Interviewer: The target is a flavodoxin domain-containing protein from a Candidatus Dojkabacteria bacterium: MKKVLITYASLTGNTQFIATEIYDELVKNSDWDIIIKPINEFADAKELGKFDYIIIGASTWGDGDVAPGTEDIFEYIFNSDTDLSKTYLSYFGLGDKKYNEYNTAIVYIEEKITKNLDGKRIGKILQIDGYPNSENINIAVNWASENIELFNKKNT

The starting design is a 65-residue minibinder: RREREEERREAFVAKIAEALEAQGITDYLIKPTPIYRPDDPDGEVAYFAAQIYERIDGELVPPFF

Where do they meet?

Designer: The binder's first helix lies against target L11, T12, W61 and P68. Its second strand runs past target T12 to F17 and reaches Y131, while its tail sits among target loops bearing W61, L94 to D96, and Y131. All structures and binding effects here are computed predictions, not measurements, and may be mistaken.

Interviewer: Call the best design so far the template, with each variant built on it. What does the binder substitution F64→V do?

Designer: F64 rests against target W61, and its backbone hydrogen-bonds to Y131. Valine is predicted to be strongly deleterious. No reliable bound arrangement emerges, perhaps because such a short side chain cannot replace a ring against the tryptophan.

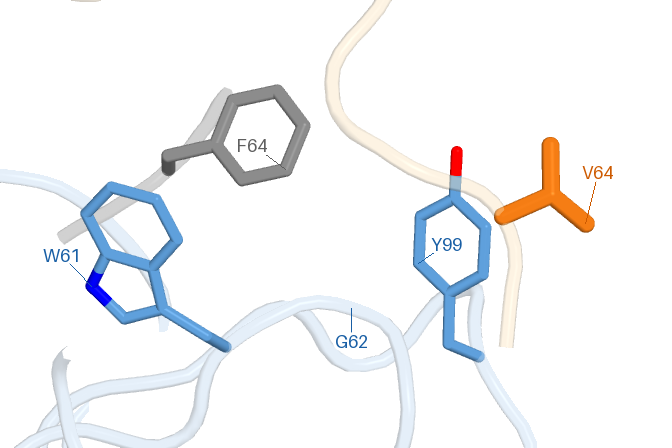
F64→V, overlaid on the template's pose, with the old side chain gray, the new one orange, and target W61, G62 and Y99 blue. Throughout, dashed lines are the polar contacts of just the one model drawn; the discussion ignores those that don't recur across predictions.

Interviewer: And I16→L, in the first helix?

Designer: I16 touches target T12. The substitution is predicted to destabilize the complex greatly, leaving the binder's placement uncertain. Leucine is the same size but branches differently, so shape may matter here.

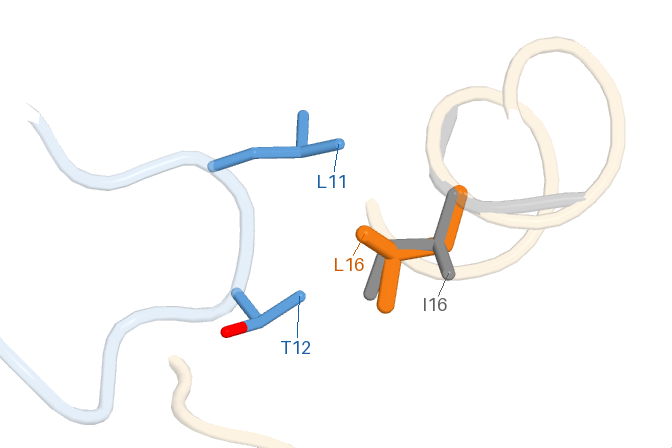
I16→L, overlaid on the template's pose, beside target L11 and T12.

Interviewer: What about Q23→D, I52→A, F64→T and F65→M together?

Designer: Q23 and F64 touch target W61, I52 touches T12, and F65 nestles among L94, G95, D96, G130 and Y131. This variant is predicted to be strongly deleterious and has no dependable pose. Losing nonpolar bulk is a plausible cause, but no single substitution can be blamed.

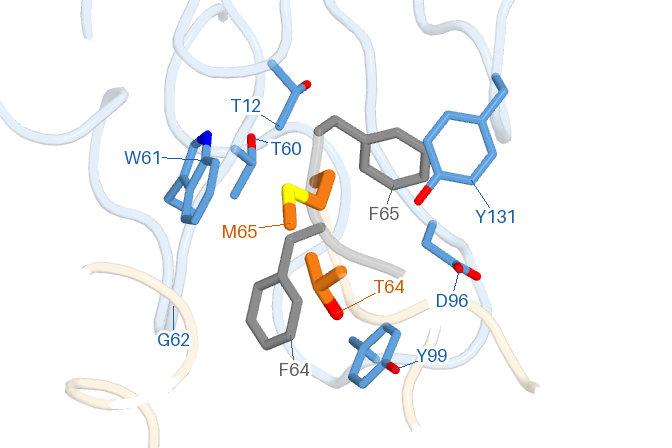
F65→M and F64→T, with target W61, D96 and Y131.

Interviewer: How does I52→Q fare alone?

Designer: On the second strand, I52 contacts target T12 and makes a backbone hydrogen bond to Y131. Glutamine is predicted to be deleterious. Its contacts cannot be assigned with confidence, but a polar amide probably suits the threonine's methyl group less well.

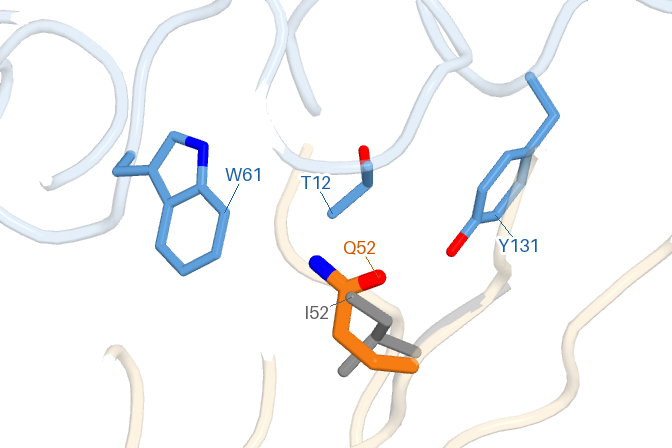
I52→Q among target T12, W61 and Y131.

Interviewer: And Y47→F, on the same strand?

Designer: Y47 lies against Q16 and F17 on a target helix. Removing its hydroxyl is predicted to be beneficial, so F47 enters the template. The ring keeps both contacts and adds target T20, although binder P62 loses target Y99. This patch seems to prefer a wholly nonpolar ring.

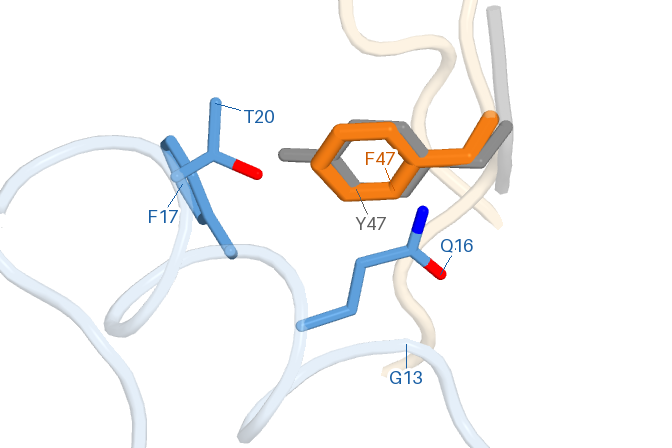
Y47→F beside target Q16, F17 and T20.

Interviewer: What happens with F64→W?

Designer: Replacing F64, with its contacts to target W61 and Y131, is predicted to destabilize the complex. Tryptophan leaves W61 for target N14, L94 to D96, G130 and Y131, hydrogen-bonding to the G130 backbone. Binder F65 normally occupies much of that pocket, so the two rings may compete.

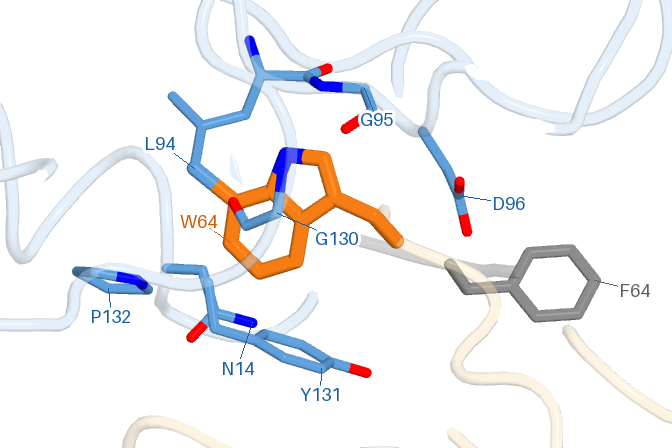
F64→W, with target N14, L94, G130 and Y131.

Interviewer: Suppose we combine Q23→A, F47→Y, I52→M and F65→H?

Designer: Q23 touches target W61, F47 the helix, I52 T12, and F65 the pocket. The combination is predicted to be highly deleterious. M52 gains target W61, but A23 has no stable partner, Y47 loses T20, and H65 retains only L94 and G95. A poorly filled pocket probably contributes, as may undoing F47.

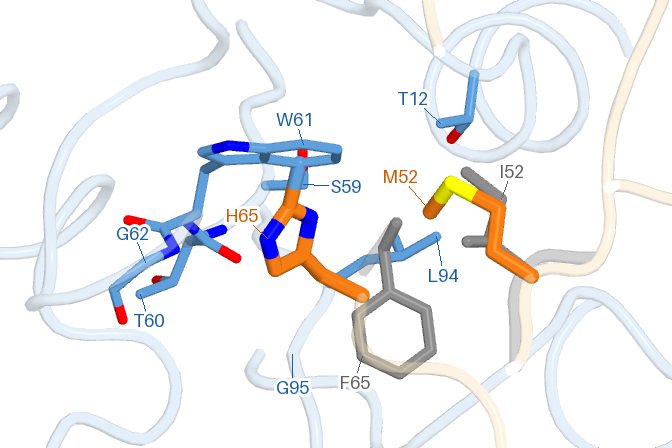
F65→H and I52→M, with target T12, W61, L94 and G95.

Interviewer: What about P62→R, on the third strand?

Designer: In this template, P62 touches target Y131. Arginine is predicted to stabilize the complex greatly, and it is carried forward. R62 lies along target Y99, binder P63 shifts from Y99 to D96 and Y131, and binder Y53 also gains Y131. Replacing the rigid proline may let the neighboring residues settle more closely.

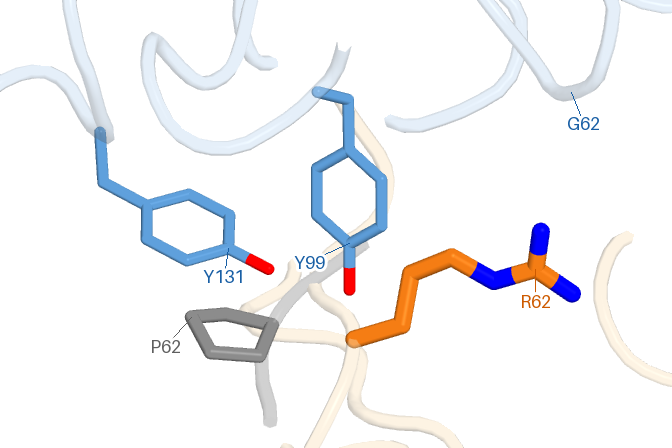
P62→R near target G62, Y99 and Y131.

Interviewer: And F65→Q, at the binder's tip?

Designer: F65 fills the pocket while its backbone hydrogen-bonds to target S59 and W61. A large destabilization is predicted. Q65 trades those bonds for one to target T12 and loses D96 and Y131, suggesting that a flexible amide cannot substitute for the broad ring.

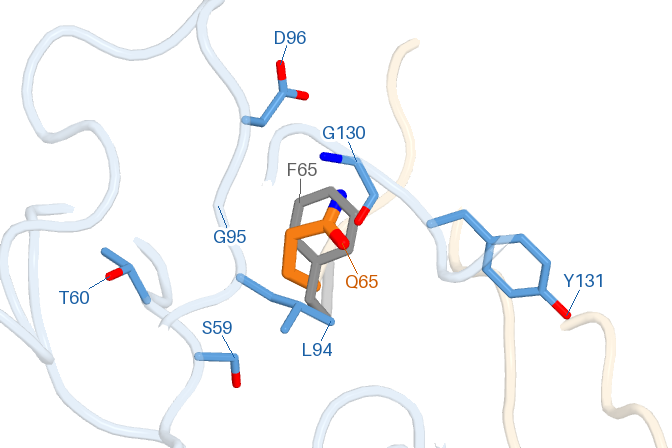
F65→Q, with target S59, L94, D96 and Y131.

Interviewer: How about F12→Y, Q51→M, R62→F and F65→W?

Designer: The old residues touch target T12, Y131, Y99 and the pocket, respectively. Together the substitutions are predicted to be deleterious. Y12 adds a hydrogen bond to target T12, and W65 bonds to T12 and D96, but the tail's bonds to S59 and W61 disappear. So does the backbone pairing of binder A50 with target T12. The new bonds apparently do not repay those losses.

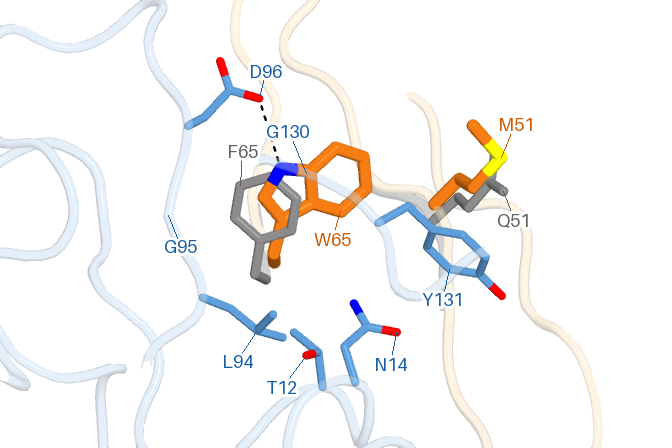
F65→W and Q51→M, with target T12, D96 and Y131.

Interviewer: What does F65→Y do?

Designer: It adds a hydroxyl to the ring that sits between target L94 and Y131, and is predicted to be neutral. The template keeps F65. Tyrosine reproduces the packing and both backbone bonds, so the shared six-membered ring is probably what counts.

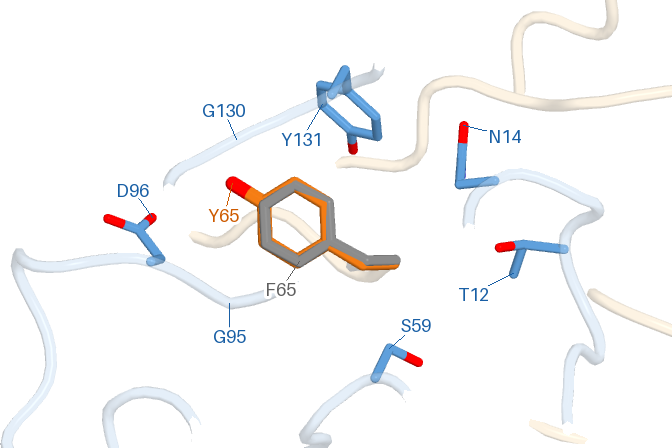
F65→Y, with target S59, G95, D96 and Y131.

Interviewer: And Q23→R, I52→V, V61→G and F64→Y together?

Designer: Q23 and F64 lean on target W61, I52 touches T12, and the V61 backbone bonds to Y99. The set is predicted to be beneficial, and all four join the template. R23 keeps W61 and forms a salt bridge with target D65. V52 and Y64 preserve the earlier contacts, while G61 only grazes Y99.

Binder R62 also gains a salt bridge with target E101 and a hydrogen bond to the target G62 backbone. Charge pairing, perhaps helped by glycine's flexibility, could explain the gain, but no substitution is isolated.

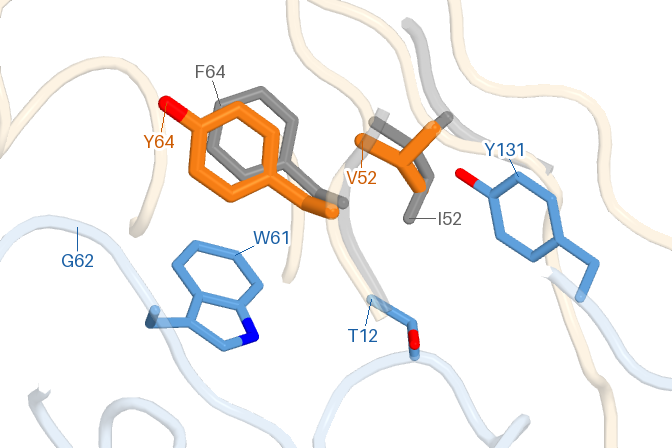
F64→Y and I52→V, with target T12, W61 and Y131.

Interviewer: What of A19→L, I35→F, A50→Q and R62→M?

Designer: A19 touches target W61 and P68, I35 on the first strand touches F17, A50 bonds to T12 and N14, and R62 engages G62, Y99 and E101. The variant is predicted to destabilize the complex severely, with no trustworthy pose. Methionine cannot form the salt bridge, and the three enlarged side chains may crowd the interface.

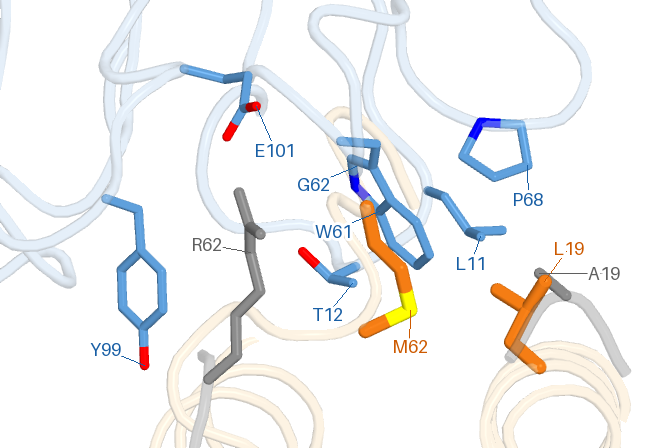
R62→M and A19→L, overlaid on the template's pose, with target W61, P68, Y99 and E101.

Interviewer: And L20→F, F48→R, V52→I and Y53→R?

Designer: L20 meets target W61, F48 merely brushes T12 and G13, V52 touches T12, and Y53 rests on Y131. These are predicted to be strongly deleterious together, and there are no reliable contacts to explain why. Earlier templates carry I52, which makes the other three likelier causes.

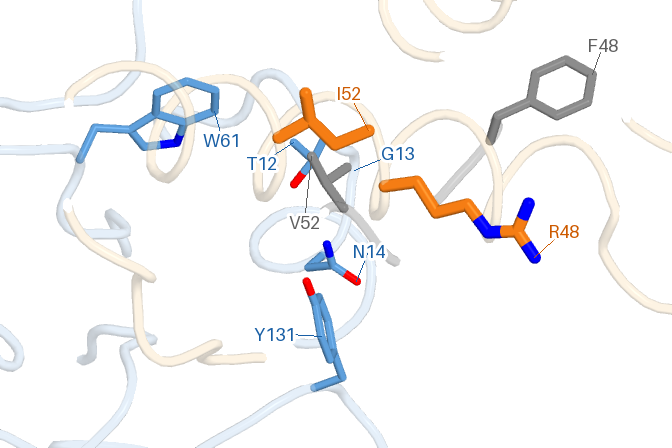
V52→I and F48→R, overlaid on the template's pose, with target T12, G13 and Y131.

Interviewer: How do F12→Y, A19→D, A49→F and A50→T fare?

Designer: F12, A49 and A50 line the target loop and helix start at T12 to N14, while A19 faces W61 and P68. The predicted effect is highly deleterious, and the binder's position is unresolved. Larger residues may hold the strand off the target backbone, and aspartate would put charge against nonpolar rings.

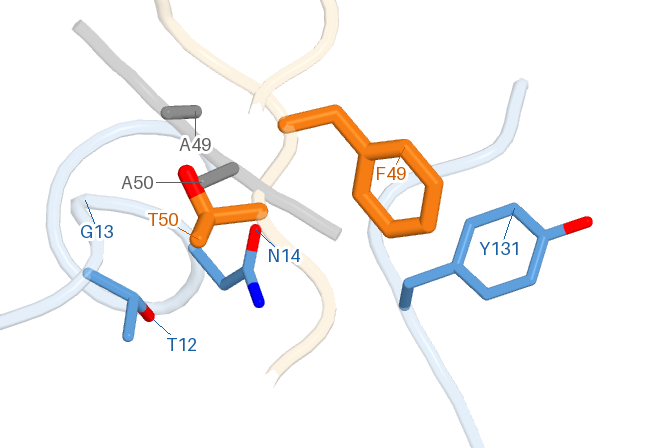
A49→F and A50→T beside target T12, G13 and N14.

Interviewer: What about R23→K, F47→Y, F48→L and R62→P?

Designer: The arginines pair with target D65 and E101, F47 covers Q16, F17 and T20, and F48 skims T12 and G13. This set is predicted to destabilize the complex greatly. No convincing pose remains, plausibly because it reverses two individually favorable substitutions, at 47 and 62.

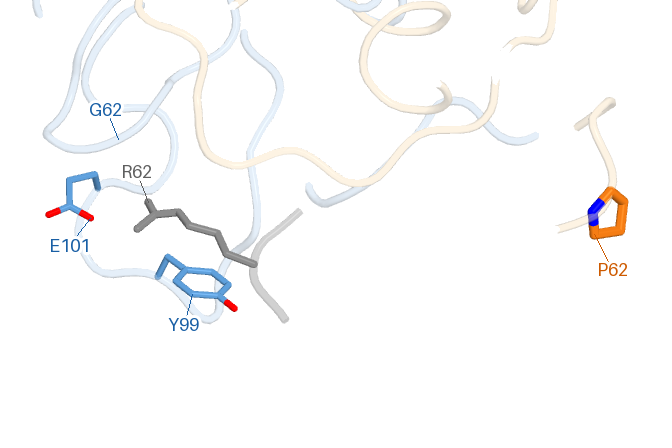
R62→P, overlaid on the template's pose, with target G62, Y99 and E101.

Interviewer: And F65→Y on the present template?

Designer: F65 still fills the pocket and bonds to target S59 and W61. Tyrosine is again predicted to be neutral, so F65 stays. Y65 keeps those contacts and adds a hydrogen bond to target D96, which may only offset the cost of shedding water.

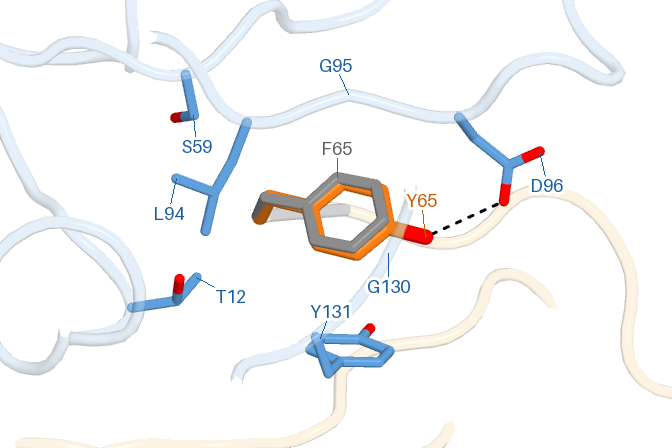
F65→Y, with target L94, D96, G130 and Y131.

Interviewer: Which design comes out best overall?

Designer: The one carrying Q23→R, Y47→F, I52→V, V61→G, P62→R and F64→Y: RREREEERREAFVAKIAEALEARGITDYLIKPTPIYRPDDPDGEVAFFAAQVYERIDGELGRPYF

Its interface is modelled with confidence, and its complex is predicted to be far more stable than the starting one.

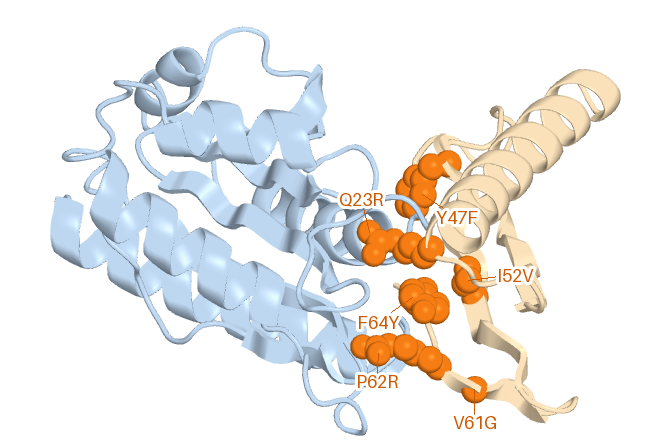
The whole final complex, with the target pale blue, the binder pale orange, and side chains that differ from the start as orange spheres.

Interviewer: So what does this target want from a binder?

Designer: The predictions favor phenylalanine or tyrosine at binder position 65, in the pocket between target L94 and Y131, and a similar ring at 64 against target W61. They prefer phenylalanine at 47 against the target helix, and arginine at 62 beside target Y99 and E101. Arginine at 23, near target D65, also fits, though its support comes from a combined variant. Around target T12 and G13, they favor isoleucine at 16, valine or isoleucine at 52, and an intact backbone pairing at 50.

They disfavor valine or tryptophan at 64, glutamine at 52 or 65, leucine at 16 and proline at 62. Less certainly, because the substitutions come in groups, they also argue against histidine, methionine or tryptophan at 65, and against replacing the small alanines at 19, 49 and 50.